A binder for this site on the ASCH domain-containing protein from unclassified Roseateles has to cover exposed leucines, a proline and a tryptophan while also accommodating the charged lysine and arginine side chains beside them. Here the binder is a nanobody, with both chains numbered sequentially rather than by an antibody scheme. All structures and binding effects described are computed, and none is measured.

Target sequence: MDPNSEFALDQSFTALAVLSPAGKLIAQGRHRLELRSWCPPQLPLRDLLIIESRRQVASEDQLDPEAAGVALVDVLSVEPWPSAPGMYGWRLGNVRPITPKLSPLPARGGLYTICLSSLAETAVT

Starting nanobody: QVQLVESGGGLVQVGGSLRLSCVVSGSVPSNPDMGWYRQAPGKRREMVADIFSDGDKDYAGSVKGRFTISRDNAKKTSYLQMNNVKPEDTGVYYCRLFEIIDYWGQGTQVTVSS

Here is the predicted structure of the unmutated complex.
Amino acid sequence: MDPNSEFALDQSFTALAVLSPAGKLIAQGRHRLELRSWCPPQLPLRDLLIIESRRQVASEDQLDPEAAGVALVDVLSVEPWPSAPGMYGWRLGNVRPITPKLSPLPARGGLYTICLSSLAETAVT
Amino acid sequence: QVQLVESGGGLVQVGGSLRLSCVVSGSVPSNPDMGWYRQAPGKRREMVADIFSDGDKDYAGSVKGRFTISRDNAKKTSYLQMNNVKPEDTGVYYCRLFEIIDYWGQGTQVTVSS
Repeated sequence: MDPNSEFALDQSFTALAVLSPAGKLIAQGRHRLELRSWCPPQLPLRDLLIIESRRQVASEDQLDPEAAGVALVDVLSVEPWPSAPGMYGWRLGNVRPITPKLSPLPARGGLYTICLSSLAETAVT
Repeated sequence: QVQLVESGGGLVQVGGSLRLSCVVSGSVPSNPDMGWYRQAPGKRREMVADIFSDGDKDYAGSVKGRFTISRDNAKKTSYLQMNNVKPEDTGVYYCRLFEIIDYWGQGTQVTVSS
């Protein structure tokens, strides 16, 4: 909750880009784990904005400017993935689909920040 | 262990047709979500078509109306029917299985010639 709501304050979200169709599957609650070779900086990571790109975005240098915000999730825990050494499973919960999806939004590698004042109004719990 | 093997690639003339197949082996759900992706030299891998467990399909704008994704769950096989191919369809085509770990095939080359 933004304590300074009397002014039009930007709301920022930590975002994670995923390759289509992982975003759709996450938004539908069918994909509850995300595998990465790195961990979030702290847990729980709340209100993570899932951005779905139709093109692979592998590094922070790469950008897909026409991706879409499809869900807010929480990352509840992270565990090493037993069948893929060096990989971590991010357990996703509290899935809140964004309908209609927010497009266009930029997709970038890693965790990044999107500052959108209208996003919270479309995210339903 | 899950393996995906693509086949059906090759040389095809502009305006022609080609059918790609992807056979899944190993322990997988009976009705998995699957997709086809492609990568041209010097370009990023991009989505071509997806087929979901509920029967829903999605296509890249550049192939909509020309390509059709389908599957035969009894054969654990996904198909990509490519019609009216264009030079920009040239690339390596990859099959993808959407599970907790994404599984990818090794790819099959499609070359569109005039």

At the start, the binder's CDR1 and CDR2 face target Pro21, Lys24, Leu25, Arg30 and Arg54, and its CDR3 reaches target Leu33, Leu35 and Trp81. The framework contributes too, covering target Leu19 and making backbone hydrogen bonds with target Arg54 and Gln56. Each round edits the binder and is compared with the incumbent, the best design so far.

Round 1 changes aspartate 58 to glutamate in CDR2 and comes out behind in the prediction. Asp58 forms a salt bridge with target Arg54, whereas the variant has no reliably modelled complex. Since the charge is unchanged, side-chain length may matter here.

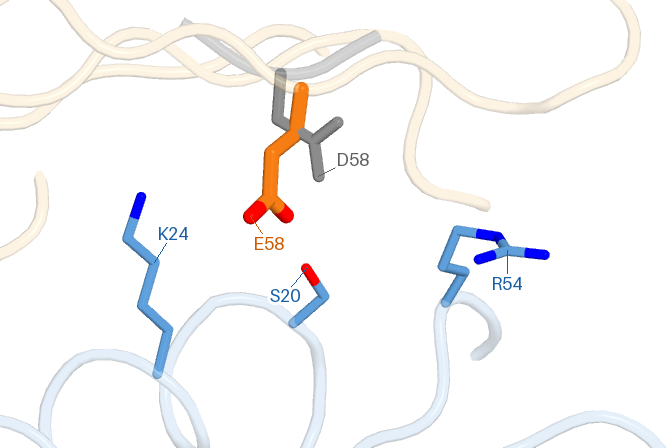
Aspartate 58 to glutamate near target Lys24 and Arg54, with the old side chain gray, the new one orange and target residues blue. Only one of the repeated predictions is pictured each time, with dashes for its possible hydrogen bonds; the text follows the consensus of the predictions, so the two can differ.

In round 2, tyrosine 59 to threonine and phenylalanine 98 to methionine are together predicted to weaken binding. Tyr59 hydrogen-bonds to target Arg54 through its backbone, and Phe98 in CDR3 rests on target Pro21 and Leu25. The variant's placement is uncertain, and neither edit can be singled out.

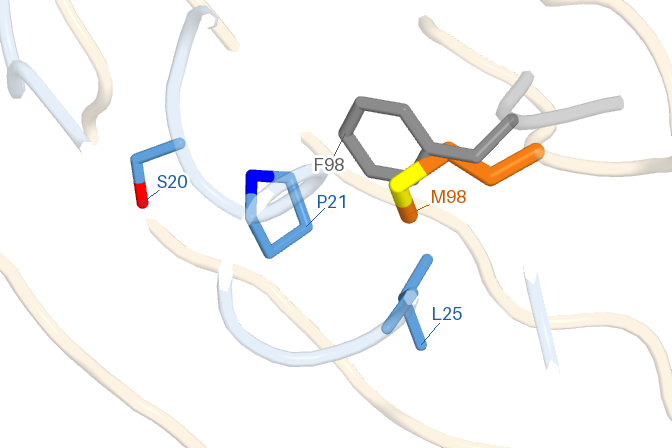
Phenylalanine 98 to methionine near target Ser20, Pro21 and Leu25.

Round 3 pairs arginine 96 to serine with phenylalanine 98 to tryptophan, and falls behind in the prediction. Arg96 in CDR3 lies against target Leu19 and hydrogen-bonds to the backbone of target Ser20. Serine may be too short for this, or tryptophan too bulky next door, but no dependable structure tells which.

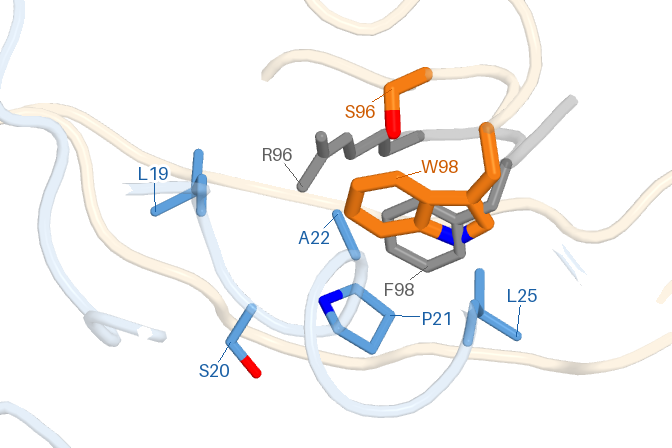
Arginine 96 to serine and phenylalanine 98 to tryptophan near target Leu19, Ser20, Pro21 and Leu25.

Aspartate 33 to tryptophan and aspartate 50 to glutamate, in round 4, leave predicted binding about level. Position 33 in CDR1 trades a salt bridge with target Arg30 for nonpolar contact with Pro21 and Leu25, while position 50 in CDR2 trades contact with Pro21 for a salt bridge with Lys24. The binder shifts, so its Tyr37 loses target Leu19 and Ser20, and its Arg44 loses a hydrogen bond to target Leu63. Gains and losses seem to cancel, and the incumbent stays.

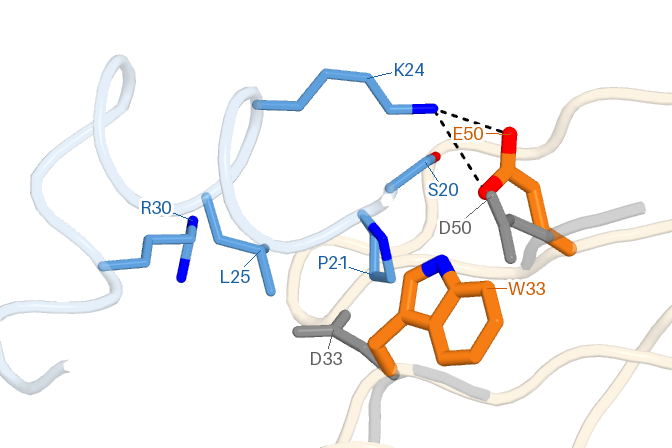
Aspartate 33 to tryptophan and aspartate 50 to glutamate near target Pro21, Lys24, Leu25 and Arg30.

Round 5, phenylalanine 52 to tyrosine, is predicted to weaken binding. Phe52 in CDR2 sits against target Pro21, Lys24 and Leu25, and the variant cannot be placed with confidence. The added hydroxyl may be too bulky or too polar for this largely hydrocarbon surface.

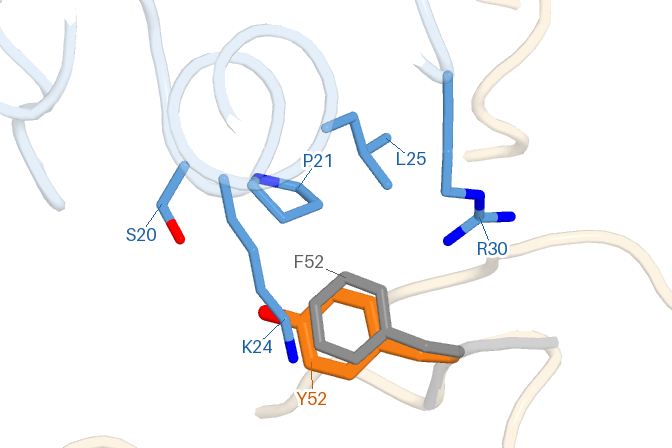
Phenylalanine 52 to tyrosine near target Pro21, Lys24 and Leu25.

With arginine 96 to methionine, round 6 comes out roughly even in the prediction and is not kept. Methionine gives up the arginine's contact with target Leu19 and its hydrogen bond, and only grazes target Ser20 and Pro21. Binder Asp50 gains a hydrogen bond to Ser20, which may compensate.

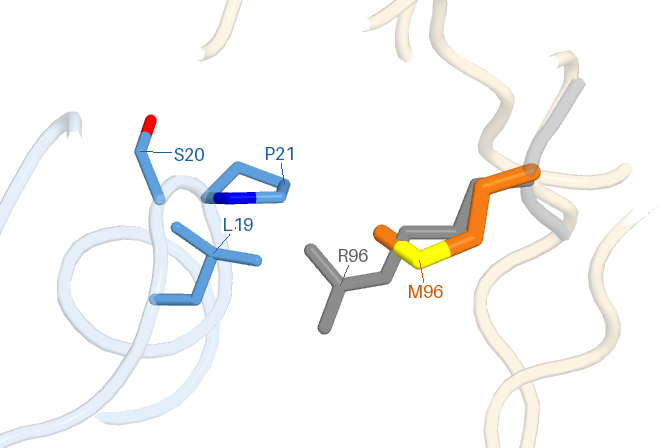
Arginine 96 to methionine near target Leu19, Ser20 and Pro21.

Round 7 turns serine 53 to arginine and ends up behind in the prediction. Ser53 in CDR2 hydrogen-bonds to target Arg30, so the edit brings a long, positive side chain toward another. Repulsion or crowding is plausible, although the modelled complex is too uncertain to show either.

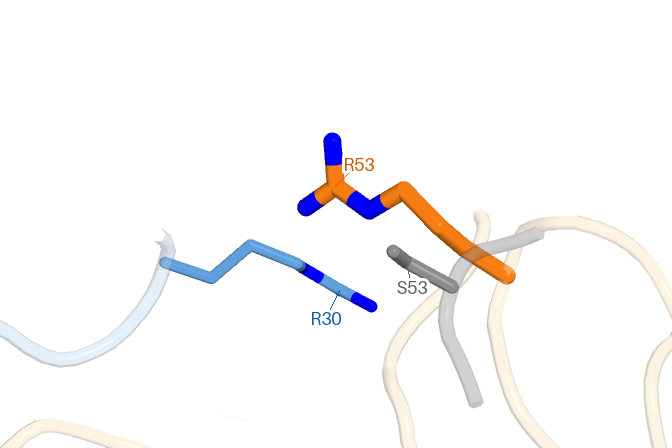
Serine 53 to arginine near target Arg30.

Round 8 combines arginine 96 to glutamine with phenylalanine 98 to glutamine, and predicted binding weakens. The original pair covers target Leu19, Pro21 and Leu25, which polar amides may suit less well. No trustworthy arrangement emerges to confirm this or separate the edits.

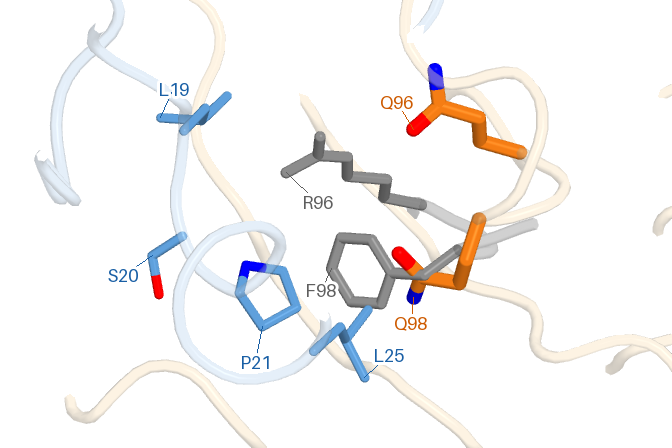
Arginine 96 and phenylalanine 98, each to glutamine, near target Leu19, Pro21 and Leu25.

In round 9, isoleucine 100 to valine and isoleucine 101 to proline come out ahead in the prediction. Ile100 touches target Leu33 and Trp81, whereas Val100 touches His31, Leu33 and Leu35. Pro101 keeps its predecessor's contact with Leu35 and Trp81. Smaller nonpolar residues may seat CDR3 better, and proline may stiffen it, but their shares are unknown. Both edits enter the incumbent.

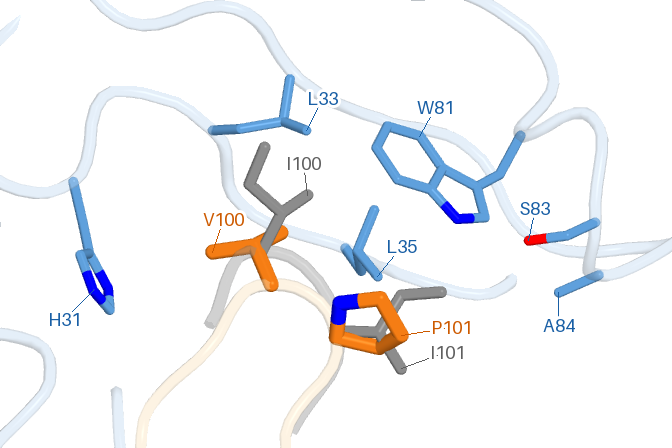
Isoleucine 100 to valine and isoleucine 101 to proline near target His31, Leu33, Leu35 and Trp81.

Aspartate 33 to glutamate with phenylalanine 98 to tyrosine, round 10, is predicted to weaken binding. One edit lengthens the partner of target Arg30, and the other adds a hydroxyl to the ring over target Pro21 and Leu25. Without a reliable model of the complex, either could be responsible.

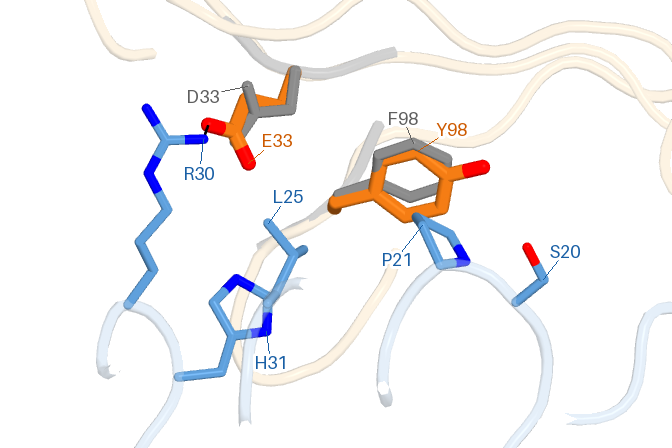
Aspartate 33 to glutamate and phenylalanine 98 to tyrosine near target Pro21, Leu25 and Arg30.

Round 11 brings aspartate 50 to proline and phenylalanine 98 to aspartate, with little change in predicted binding. Both positions still touch target Pro21, and Asp98 loses Leu25 but hydrogen-bonds to target His31 through its backbone. An aromatic ring at 98 thus appears dispensable, at least alongside Pro50. Neither edit is carried forward.

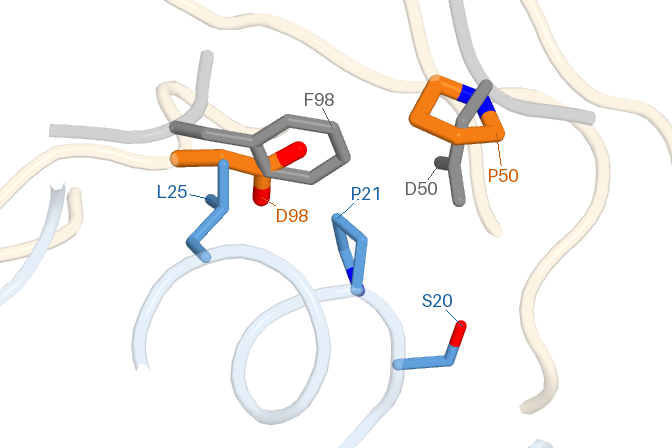
Aspartate 50 to proline and phenylalanine 98 to aspartate near target Ser20, Pro21 and Leu25.

Round 12 changes phenylalanine 52 to leucine and comes out far ahead in the prediction. Leucine meets the same target residues, Pro21, Lys24 and Leu25, so the contacts alone do not explain the gain. A compact, branched side chain may fit them more closely than a flat ring. Leu52 joins the incumbent.

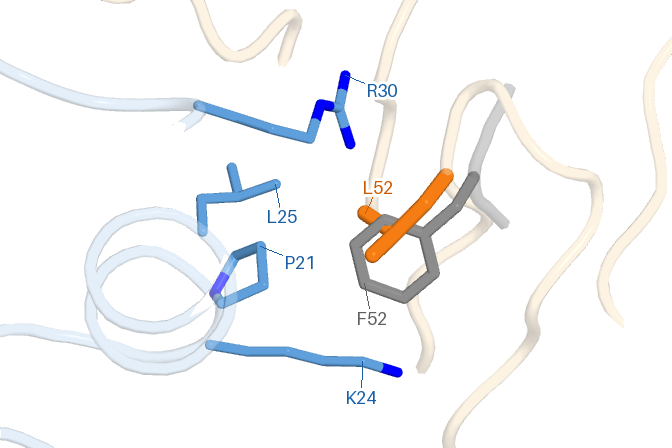
Phenylalanine 52 to leucine near target Pro21, Lys24 and Leu25.

Aspartate 58 to histidine, in round 13, is predicted to weaken binding greatly. The salt bridge with target Arg54 disappears, and histidine instead leans on target Lys24 and hydrogen-bonds to it. Binder Asp33 gains contact with target Leu25, but binder Val100 loses target Leu33 and Trp81. Taken with round 1, this suggests that both aspartate's charge and its short reach matter.

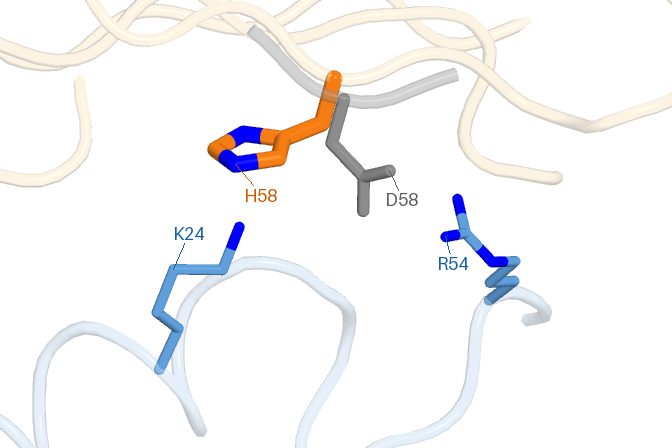
Aspartate 58 to histidine near target Lys24 and Arg54.

Round 14 takes leucine 52 to phenylalanine and aspartate 102 to serine, landing behind in the prediction. Position 52 keeps its neighbours, and CDR3 position 102 has no lasting target contact in either form. Binder Val100 exchanges target Trp81 for His31, and binder Pro101 picks up target Leu35. Round 12 makes the restored ring the likelier cause, though Ser102 is not tested alone.

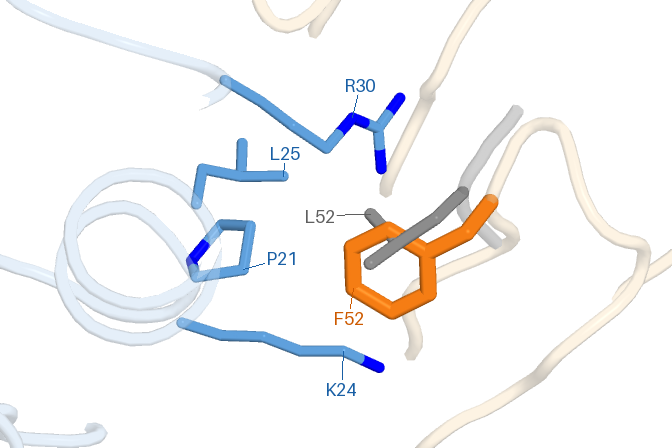
Leucine 52 to phenylalanine near target Pro21, Lys24 and Leu25.

In round 15, tyrosine 59 to arginine leaves predicted binding essentially unchanged. The hydrogen bond to target Arg54 survives, as is reasonable for one made by the binder's backbone. Binder Glu46 loses a salt bridge with target Arg55 at no evident net cost. The incumbent keeps Tyr59.

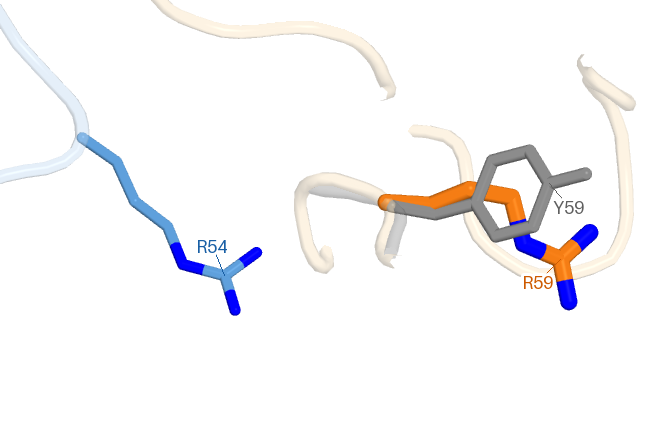
Tyrosine 59 to arginine near target Arg54.

Leucine 52 to serine joins tyrosine 59 to arginine in round 16, which comes out behind in the prediction. Serine abandons target Pro21, Lys24 and Leu25 and merely brushes Arg30. Binder Arg59 now hardly reaches target Arg54, and binder Asp56 loses its salt bridge with target Lys24. Because Arg59 alone is neutral, the lost nonpolar bulk at 52 probably loosens CDR2.

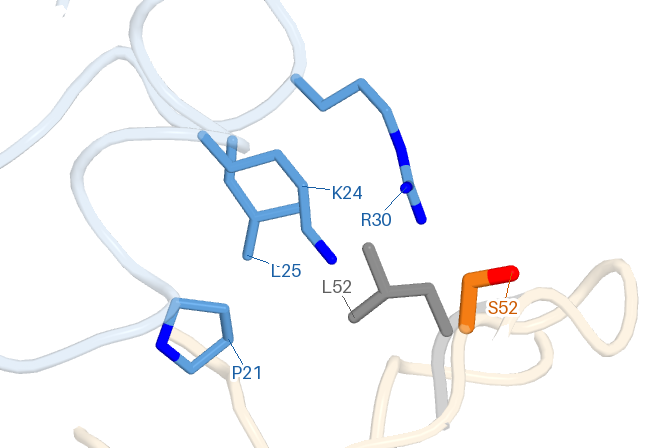
Leucine 52 to serine near target Pro21, Lys24, Leu25 and Arg30.

Round 17, leucine 52 to isoleucine with serine 53 to alanine, is predicted to strengthen binding. Isoleucine keeps contact with target Pro21, Lys24 and Leu25, while alanine gives up the hydrogen bond to target Arg30 and only skims it. Binder Asp33 gains target Leu25 and binder Asp50 hydrogen-bonds to target Ser20, although binder Asp58 now lies near the like-charged target Glu52. CDR2 may settle more snugly, but neither edit can be credited alone. Both are kept.

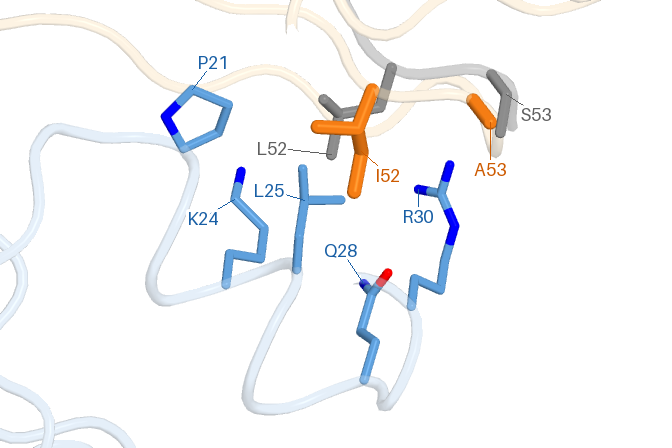
Leucine 52 to isoleucine and serine 53 to alanine near target Pro21, Lys24, Leu25 and Arg30.

This design, carrying Ile52, Ala53, Val100 and Pro101, is the best overall. It comes out far ahead of the start in the prediction, with a confidently modelled interface.

Final nanobody: QVQLVESGGGLVQVGGSLRLSCVVSGSVPSNPDMGWYRQAPGKRREMVADIIADGDKDYAGSVKGRFTISRDNAKKTSYLQMNNVKPEDTGVYYCRLFEVPDYWGQGTQVTVSS

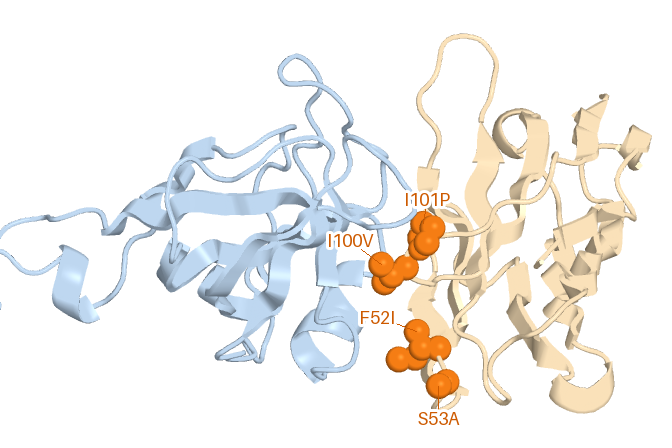
The whole final complex, with the target pale blue, the binder pale orange and side chains that differ from the start as orange spheres.

For this target, the predictions favor a medium-sized, branched aliphatic side chain at binder position 52, against target Pro21, Lys24 and Leu25, with a small residue at 53. They also favor compact nonpolar residues at 100 and 101, tested only as a valine and proline pair, over target Leu33, Leu35 and Trp81. Around these, binder Asp33 pairs with target Arg30, Asp50 and Asp56 with Lys24, and Asp58 with Arg54, the last having the clearest support. Framework Tyr37 and Trp104 cover target Leu19, and the backbones of binder Arg45 and Met47 bond to target Gln56 and Arg54, though these positions are untested.

Positions 59 and 96 tolerate arginine and methionine respectively, without predicted gain. Phe98 is a sensible default, since most paired edits involving it fall behind. The predictions argue against aromatic rings or serine at 52, arginine at 53, and glutamate or histidine in place of Asp58.